Scientist: The target is a BON domain-containing protein from a Planctomycetales bacterium.

Target sequence: MSRMPAVTARPNVDRPHAPYHDSPTTNGTVERIAEQAEKNLRDSPYLVLRNVLCDFDGHVLTLRGRLPSFHMKQVAQTIVGNLEAVQRVDNRIEVHSCH

Starting antibody Fv: VH: EVQLVESGGGLVQPGGSLRLSCAASGFTISDDDMHWVRQAPGKGLEWVAAIATRSGATYYADSVKGRFTISADTSKNTAYLQMNSLRAEDTAVYYCSRNSGLGDDAVWGQGTLVTVSS VL: DIQMTQSPSSLSASVGDRVTITCRASQDIYDLLAWYQQKPGKAPKLLIYSADTLQSGVPSRFSGSRSGTDFTLTISSLQPEDFATYYCQQILMNPTTFGQGTKVEIK

Computed backbone of the complex, before any changes:
């Protein structure tokens, strides 16, 4: 069993900013969707999910990081897949387990 | 050098309040889960509360829910435990600890004693 | 909540003995288990993380293993300085619960 390296530092978060309207279930920008996905992962009780990074291109949400099992990779995908605006998840999380 | 230093413990009467501080040095708490763990005299370790510092999500043991509040001030690099409505069974050494979810970076302070007694 | 059932609650052993301590998780926690040593009046000290990985500076007589939801801490040849209480902790999710502890006494 090996230690997973820490998730790489988050890329530059200086994304184009678009006006936001206060309709949280139906309205958001690309930046807001990626931020909400990361918040949902960090709000979960699972400590390992704090390190997952999200990027959203308007259609596909990409997950990156390292997790200890395929099950935890699927939990991350389920959490972010519940977001209304996300049509597809590209799950690039690396799985590293003891076995 | 990574360090956690607890402070704010002391003697308090039942029903009283106390605020514990956990000052971090050698790392920034903004990306870590910060935890409070207590140990009553002669007893085992009991997890008390946690905060996911980046999101602000908080978690509490049933035994303290509604009475204790965990918080963090990232500008002071410090986590807090506000303890209200204290009871004799809250008497313990209170430790703060850091855990990033991988377990390899666990850090503990030396603890601060809280005694709840008439 | 995930319950950690640790056994035995205490044991006595002689210097040189092989000592084993077990924890069982109430659900799958993968390898997300830490072992701690605590001596009287001191904070817990991390011995093993990720079920079987020794923390830096920990003597090689300590080892950890996992079989499903059963986890074992082994001290291959007990030394006088190993008199302590040992705890497991699951770190999969909050609340990050501890086992009840095992007090190891030197005969």
């Amino acid at each position: 069993m090996s230690r997973m390296p820490a998730v790489t530092a988050r890329p530059n978060v200086d994304r184009p900013h678009a006006p936001y309207h206060d309709s949280p279930t139906t309205n958001g920008t690309v930046e807001r969707i990626a931020e909400q996905a990361e918040k949902n992962l960090r709000d979960s009780p699972y400590l390992v999910l704090r390190n997952v990074l999200c990027d959203f291109d308007g259609h596909v949400l990409t997950l990156r990081g390292r997790l200890p099992s395929f099950h935890m990779k699927q939990v991350a995908q389920t959490i972010v897949g519940n977001l209304e605006a996300v049509q597809r998840v590209d799950n690039r999380i690396e799985v590293h387990s003891c076995h | 050098e990574v360090q956690l230093v607890e402070s704010g413990g002391g003697l308090v009467q039942p029903g009283g309040s106390l605020r514990l501080s956990c000052a971090a040095s050698g790392f920034t708490i903004s990306d870590d889960d910060m935890h409070w763990v207590r140990q009553a005299p002669g007893k085992g370790l009991e997890w008390v509360a946690a905060i996911a510092t980046r999101s602000g999500a908080t978690y509490y043991a049933d035994s303290v829910k509604g009475r204790f509040t965990i918080s963090a001030d990232t500008s002071k690099n410090t986590a807090y435990l506000q303890m209200n409505s204290l009871r004799a069974e809250d008497t313990a050494v209170y430790y703060c600890s850091r855990n990033s979810g991988l377990g390899d970076d666990a850090v503990w302070g030396q603890g601060t004693l809280v005694t709840v007694s008439s | 909540d995930i319950q950690m059932t640790q056994s035995p609650s205490s044991l006595s052993a002689s210097v040189g003995d092989r000592v084993t301590i077990t924890c069982r998780a109430s659900q799958d926690i993968y390898d997300l288990l830490a072992w701690y040593q605590q001596k009287p009046g001191k904070a817990p000290k991390l011995l093993i993380y990720s079920a079987d990985t020794l923390q830096s500076g920990v003597p090689s007589r300590f080892s950890g293993s996992r079989s499903g939801t059963d986890f074992t801490l082994t001290i291959s040849s007990l030394q006088p300085e190993d008199f302590a209480t040992y705890y497991c902790q699951q770190i999969l999710m909050n609340p990050t619960t501890f086992g009840q502890g095992t007090k190891v006494e030197i005969k």

All structures and binding effects discussed here come from computational prediction rather than measurement.

With each chain numbered sequentially, H: and L: marking the heavy and light chains, and target residues unprefixed, what does L:Y30Q+L:N94E do?

Colleague: It is predicted to weaken binding. In CDR-L1, L:Y30 rests against S69 and M72, while L:N94 in CDR-L3 touches L47 and shares a backbone hydrogen bond with P45. The variant has no reliable modelled placement, so its contacts are unknown. The starting design remains the parent sequence, on which variants are built.

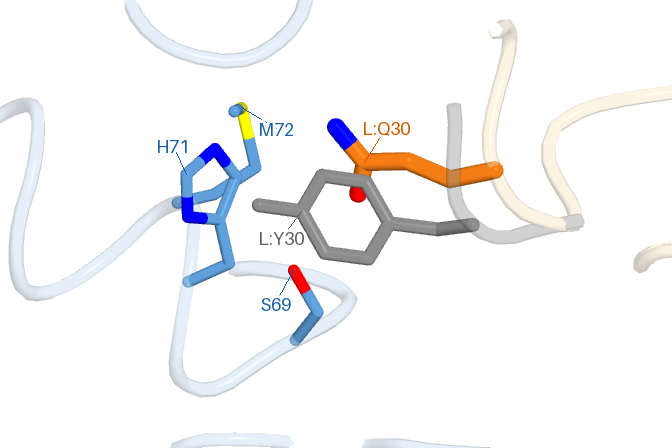
L:Y30Q is shown near S69, H71 and M72, with the old side chain gray, the new one orange and target residues blue. Here and below, any dashes link polar atoms that lie close in one sampled model; some don't hold up in repeat predictions, and the text doesn't count them.

Scientist: What about L:M93I, in CDR-L3?

Colleague: This substitution is predicted to strengthen binding. Both side chains lie against P45 and Y46, so the contacts alone don't explain the gain. Isoleucine is branched and less flexible, and may cover that nonpolar patch with less loss of freedom. L:M93I joins the parent sequence.

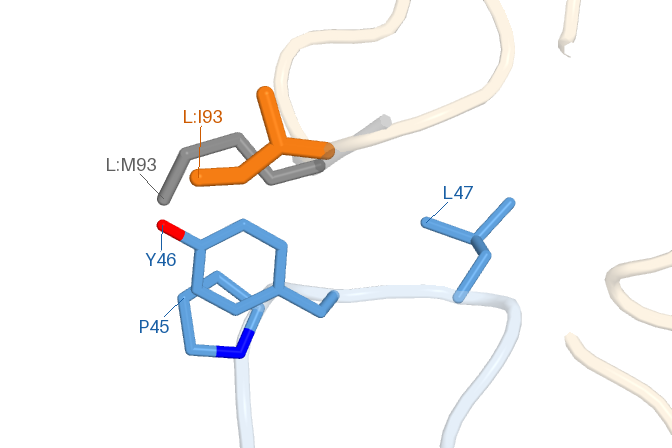
L:M93I is shown with target residues P45, Y46 and L47.

Scientist: How does H:S55N+H:N99S+H:D104I fare?

Colleague: Predicted binding weakens greatly. H:S55 in CDR-H2 hydrogen bonds to D43; in CDR-H3, H:N99 grazes L47 and H:D104 has no consistent partner. The variant cannot be placed with confidence, and any of the substitutions could be responsible.

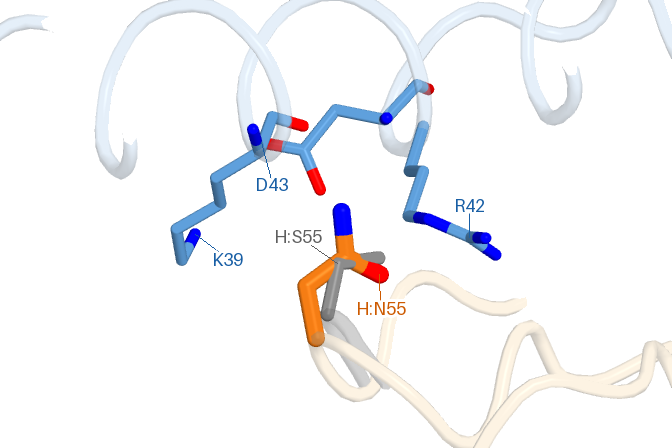
H:S55N is shown near K39, R42 and D43, with the variant overlaid on the parent's pose.

Scientist: And H:D33E+L:N94E?

Colleague: That pair is predicted to weaken binding sharply. H:D33 in CDR-H1 forms a salt bridge with R50. Glutamate keeps the charge but reaches farther, which might spoil the geometry, while L:N94E adds charge beside the backbone bond to P45. Both explanations are tentative without a dependable structure.

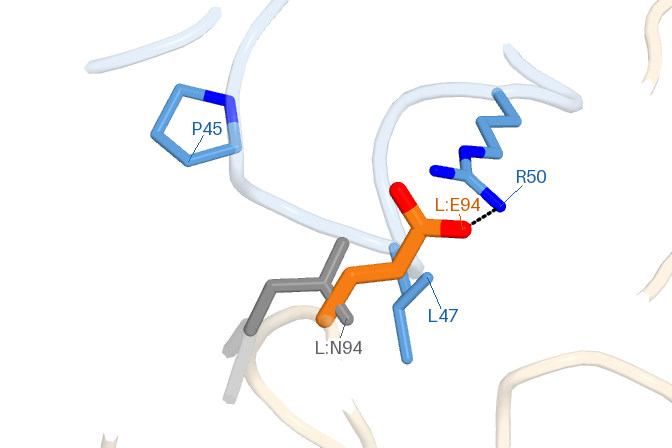
L:N94E appears with P45, L47 and R50.

Scientist: What happens with H:A106D, in CDR-H3?

Colleague: Predicted binding is essentially unchanged. Neither side chain holds a lasting contact with the target, so the added charge probably has little to act on. The parent sequence keeps alanine.

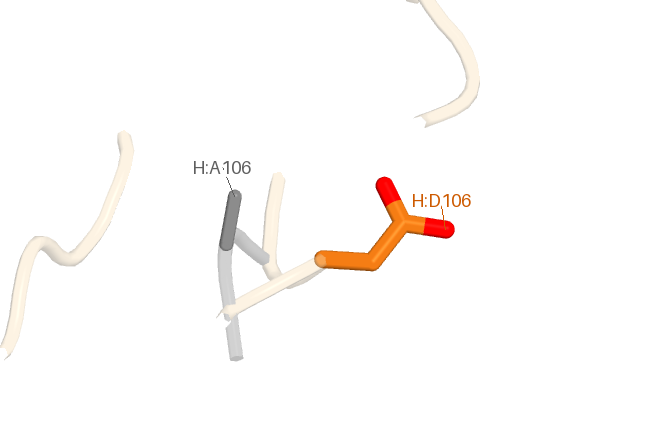
H:A106D is shown with the old binder overlaid on the new pose and no target residue close enough to draw.

Scientist: What does H:S55T+H:G101V+L:Y30F do?

Colleague: It is predicted to weaken binding greatly, leaving the variant's placement unresolved. In the parent sequence, L:Y30 lies against P68, S69 and M72 and hydrogen bonds to S69, and phenylalanine lacks its hydroxyl. Branched side chains might also crowd the H:S55 bond to D43, or the spot where H:G101 in CDR-H3 skims L47, V48 and N51.

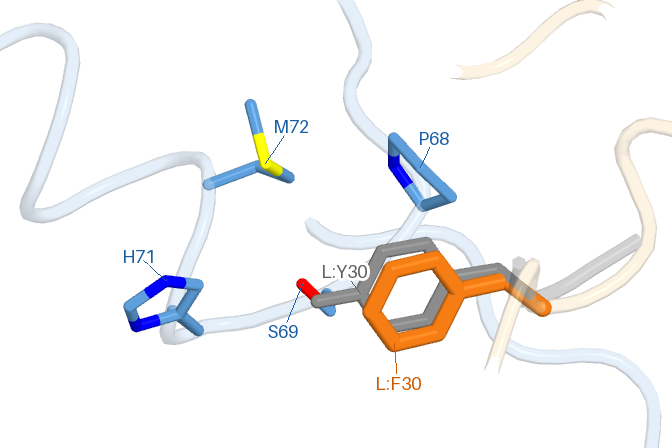
L:Y30F is drawn with P68, S69, H71 and M72.

Scientist: How about H:Y59R+L:D31V?

Colleague: Weaker binding is predicted. H:Y59 in CDR-H2 sits against P45 and hydrogen bonds to the backbone of D43 and S44. Arginine retains the P45 and D43 contacts but loses S44. In CDR-L1, valine touches C98 just as L:D31 does. The missing bond is a plausible cause, though the pair doesn't isolate it.

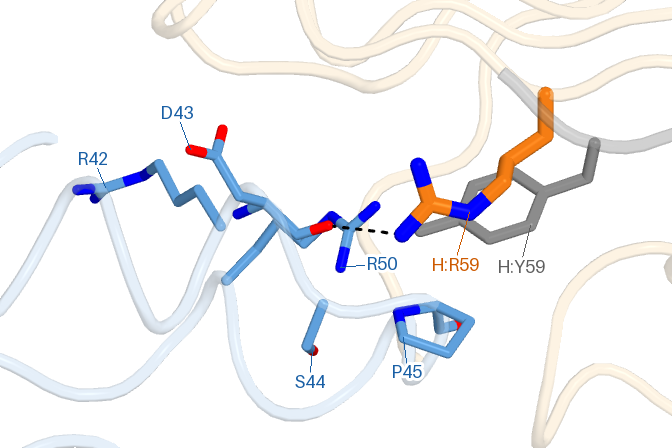
H:Y59R is shown among R42, D43, S44, P45 and R50.

Scientist: And H:S100L+L:L32F?

Colleague: This variant is predicted to weaken binding substantially. H:S100 in CDR-H3 just brushes N51, and L:L32 in CDR-L1 makes a hydrophobic contact with V48. Both substitutions add bulk where room may be limited, but there is no trustworthy pose to confirm crowding.

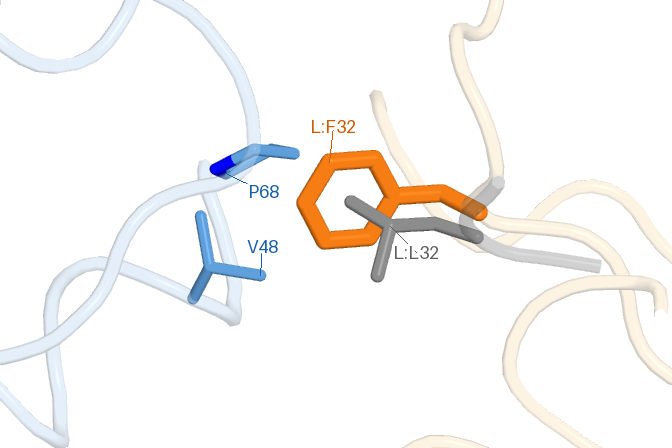
L:L32F is shown near V48 and P68, with the variant superimposed on the parent's pose.

Scientist: What comes of H:D33M+L:Y30T+L:D52M?

Colleague: Together they are predicted to weaken binding. The pose shifts, and H:M33 gives up the R50 salt bridge for faint contact with R42 and S44. L:T30 keeps P68 but loses S69 and M72. In CDR-L2, L:D52 only grazes C98, whereas methionine leans on H99, apparently too little to offset the losses.

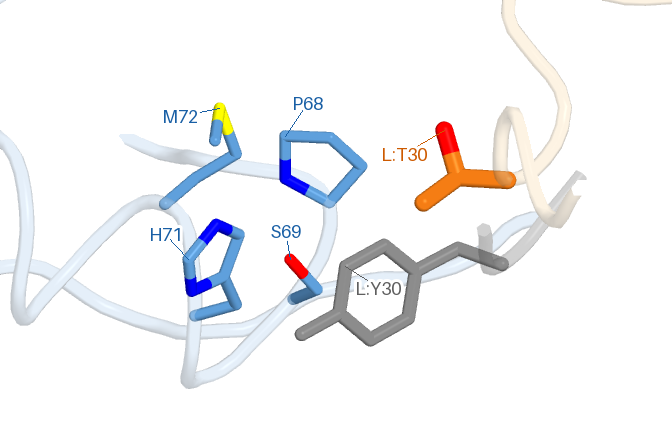
L:Y30T appears beside P68, S69, H71 and M72.

Scientist: What does L:Y30I do by itself?

Colleague: It is predicted to weaken binding. Isoleucine still meets P68, but the contacts with S69 and M72 disappear, including the hydrogen bond. This suggests that hydrophobicity is not enough here, and that tyrosine's reach and hydroxyl suit this partly polar surface.

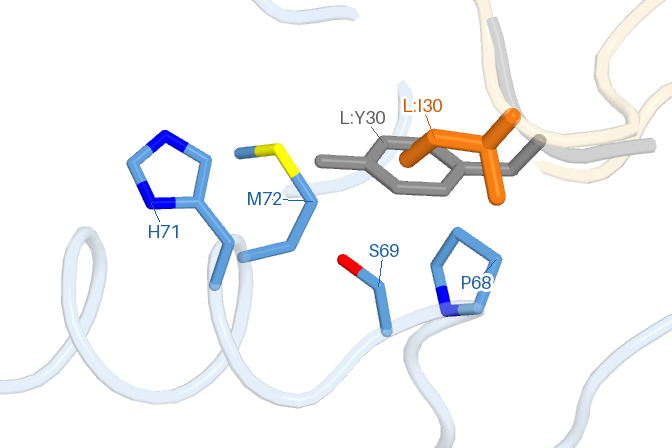
L:Y30I is shown with P68, S69, H71 and M72.

Scientist: How does H:S55P+L:L32F compare with the parent sequence?

Colleague: Binding is predicted to weaken. Proline nestles against K39, R42 and D43 but cannot donate serine's hydrogen bond. Phenylalanine keeps V48 and adds P68. Elsewhere, H:R54 trades its packing against R42 for a backbone hydrogen bond, and L:Y30 loses M72. The new contacts may come at the price of disturbing neighbors.

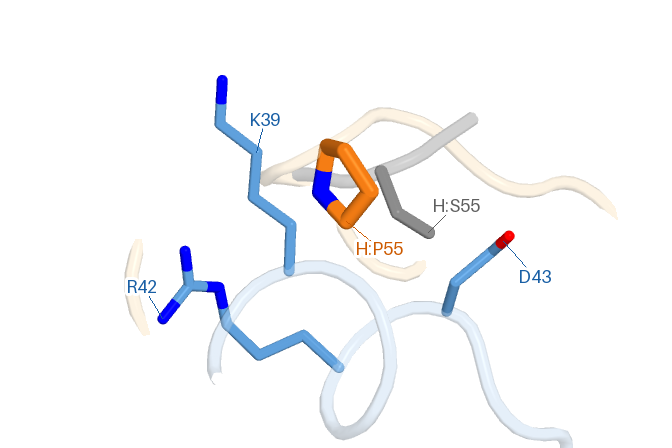
H:S55P is drawn beside K39, R42 and D43.

Scientist: What about H:L102Y+H:D105E+L:Y30M?

Colleague: The combination is predicted to weaken binding. In CDR-H3, H:L102 touches N51, while tyrosine there meets V48 and hydrogen bonds to the R66 backbone. Neither H:D105 nor its replacement engages the target consistently. L:M30 retains contact with S69 and M72 but loses P68 and the S69 hydrogen bond, which may outweigh any gain in CDR-H3.

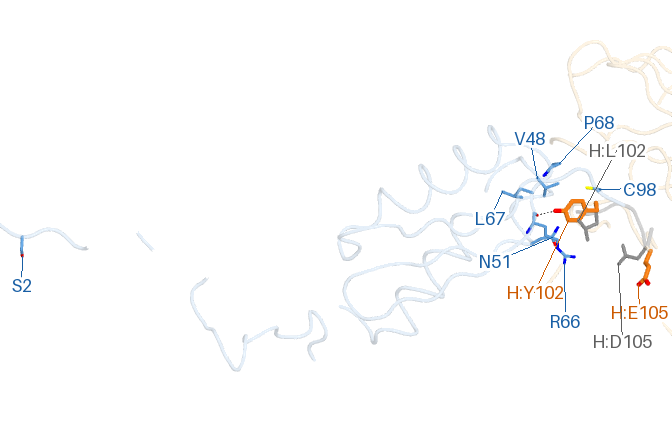
H:L102Y+H:D105E is shown with target residues including V48, N51, R66 and P68.

Scientist: And L:Y30K alone?

Colleague: A large weakening of binding is predicted, and no dependable pose emerges. Lysine replaces the ring spanning P68, S69 and M72 with a flexible, charged chain. It probably covers that surface poorly, and none of those residues offers an opposite charge.

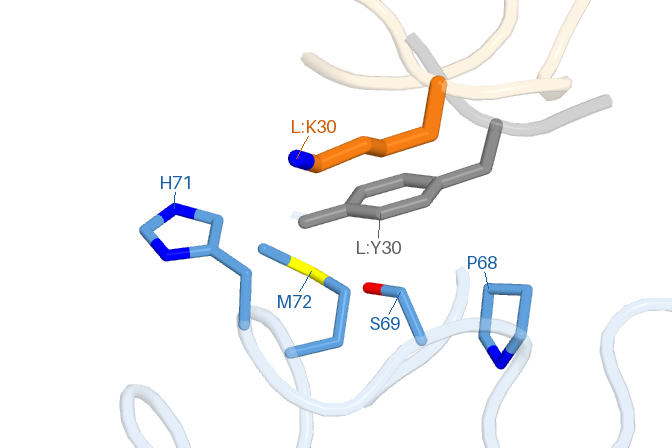
L:Y30K appears with P68, S69, H71 and M72.

Scientist: What is the effect of H:S55P+H:D105A+L:L92Q?

Colleague: It is predicted to weaken binding severely. L:L92 in CDR-L3 lies against Y46 and pairs its backbone with that of L47. Polar glutamine may suit the aromatic neighbor less well, and proline removes the hydroxyl that bonds to D43. H:D105 has no regular partner to lose. The variant's own contacts are too uncertain to read.

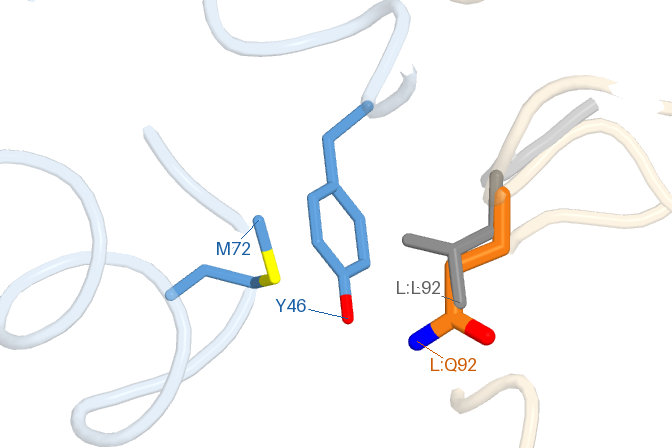
L:L92Q is shown near Y46 and M72, with the variant overlaid on the parent's pose.

Scientist: How does H:L102Y+H:D104N fare?

Colleague: This pair is predicted to strengthen binding. Tyrosine keeps leucine's contact with N51 and adds V48 and a hydrogen bond to the R66 backbone. The pose shifts, bringing H:S55 against K39. Neither H:D104 nor H:N104 has a stable target contact, although removing a charge could matter indirectly, so tyrosine cannot take sole credit. Both enter the parent sequence.

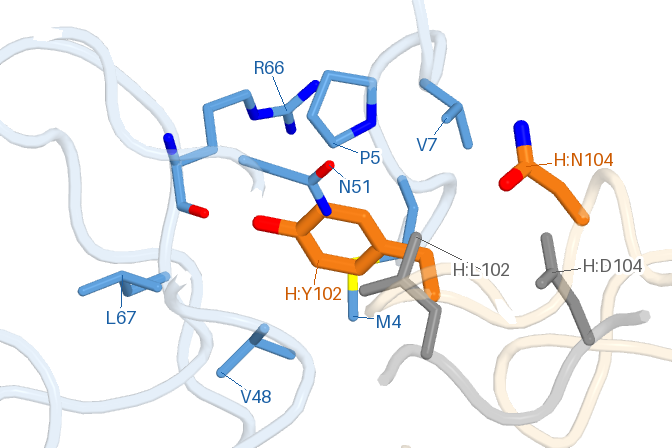
H:L102Y+H:D104N is drawn with target residues including V48, N51 and R66.

Scientist: What about H:D32W+H:R54Q?

Colleague: Binding is predicted to stay about the same. H:R54 in CDR-H2 lies against R42, putting positive charges close together. Glutamine keeps the contact, removes that repulsion and adds a hydrogen bond, with a shift in pose. In CDR-H1, neither H:D32 nor tryptophan steadily touches the target. The contacts don't explain the lack of gain, and neither substitution is kept.

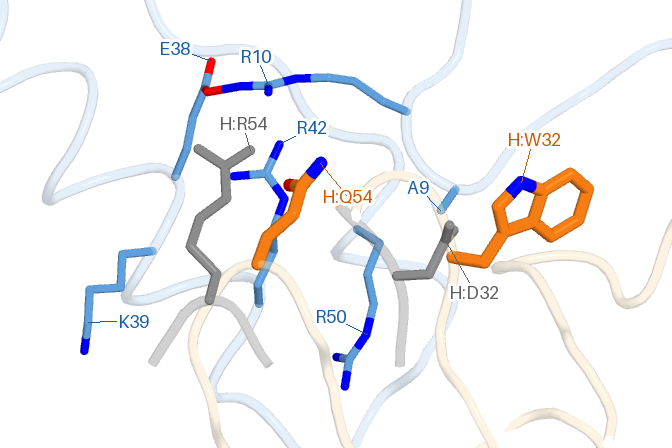
H:D32W+H:R54Q is shown with target residues including E38, K39, R42 and R50.

Scientist: And H:D32S+H:S55G+L:T96F?

Colleague: Much weaker binding is predicted, with no reliable placement. Glycine removes the side chain at H:S55, which meets K39 and bonds to D43. L:T96 in CDR-L3 already touches L47, so phenylalanine may be too large there. H:D32 has no lasting contact to forfeit.

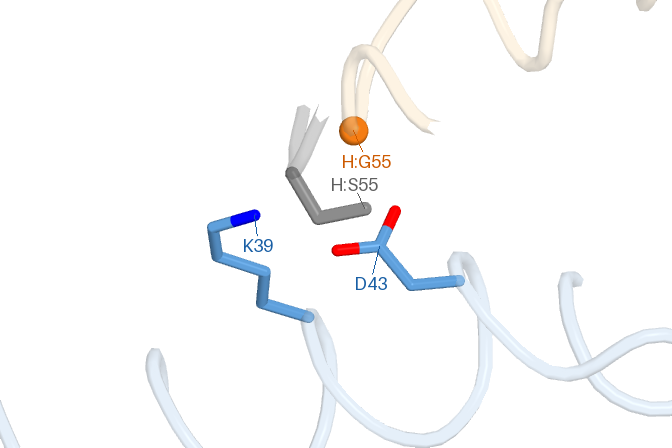
H:S55G appears beside K39 and D43.

Scientist: What does H:S55Y+H:Y102N+L:D31F do?

Colleague: It is predicted to strengthen binding, and becomes the parent sequence. H:Y55 gives up the D43 hydrogen bond and lies along E38, K39 and R42, whose long side chains can offer a ring nonpolar surface. H:N102 exchanges tyrosine's contacts with V48, N51 and R66 for a hydrogen bond to N51. L:D31 only skims P68 by this stage, whereas phenylalanine covers P68, S97, C98 and H99. Broader aromatic contact may drive the gain, but the contributions cannot be separated.

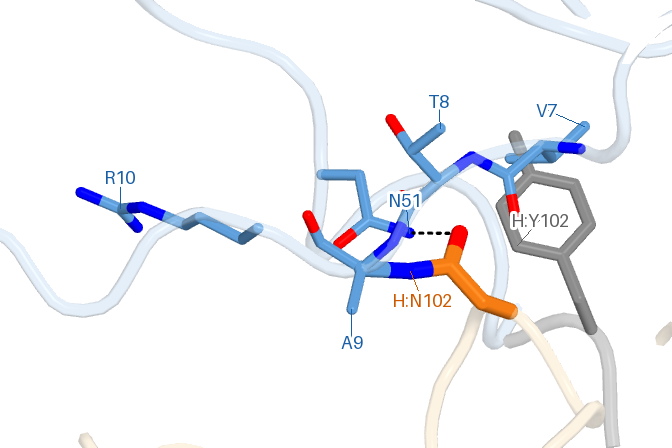
H:Y102N is shown with V7, T8, A9, R10 and N51, with the old binder overlaid on the new pose.

Scientist: Which design comes out best overall?

Colleague: That variant, which is predicted to bind far more strongly than the starting design. It carries H:S55Y+H:L102N+H:D104N+L:D31F+L:M93I.

Final sequence: VH: EVQLVESGGGLVQPGGSLRLSCAASGFTISDDDMHWVRQAPGKGLEWVAAIATRYGATYYADSVKGRFTISADTSKNTAYLQMNSLRAEDTAVYYCSRNSGNGNDAVWGQGTLVTVSS VL: DIQMTQSPSSLSASVGDRVTITCRASQDIYFLLAWYQQKPGKAPKLLIYSADTLQSGVPSRFSGSRSGTDFTLTISSLQPEDFATYYCQQILINPTTFGQGTKVEIK

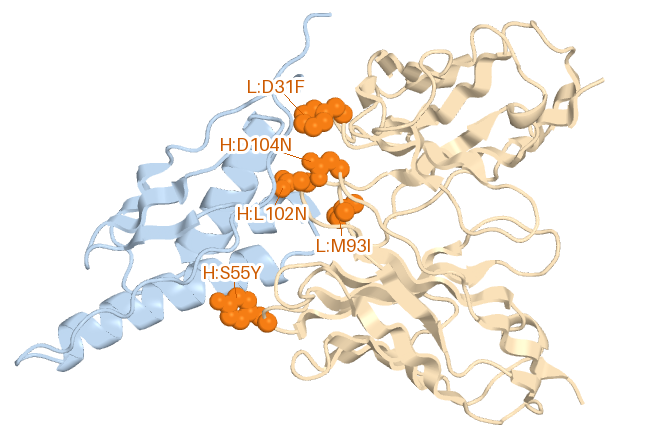
The whole final complex is shown with the target pale blue, the binder pale orange and side chains that differ from the start as orange spheres.

Scientist: So what does this target want from a binder?

Colleague: The predictions favor a close fit around P45, Y46, L47 and V48. That means moderately sized aliphatic side chains at L:L32, L:L92 and L:I93, a small one at L:T96, and backbone hydrogen bonds from L:L92 and L:N94. Single substitutions give the clearest evidence: isoleucine is preferred to methionine at L:I93, and tyrosine to isoleucine or lysine at L:Y30, where it spans P68, S69 and M72.

Around that center, they favor specific polar partners: H:D33 for R50, H:Y59 for the backbone of D43 and S44, and H:N102 for N51. H:R54 ends up in a salt bridge with E38, though still near R42, and L:S50, L:D52 and L:T53 hydrogen bond to H99. Aromatic rings at H:Y55 and L:F31 cover the helix around K39 and the target's C-terminal tail, although they and H:N102 are supported only as a set.

The predictions argue against replacing L:Y30, especially with lysine. Variants that alter H:D33 or H:Y59, put phenylalanine at L:L32 or L:T96, make L:L92 polar or make L:N94 acidic are also predicted to bind more weakly, but those cautions are less certain because each comes with other substitutions.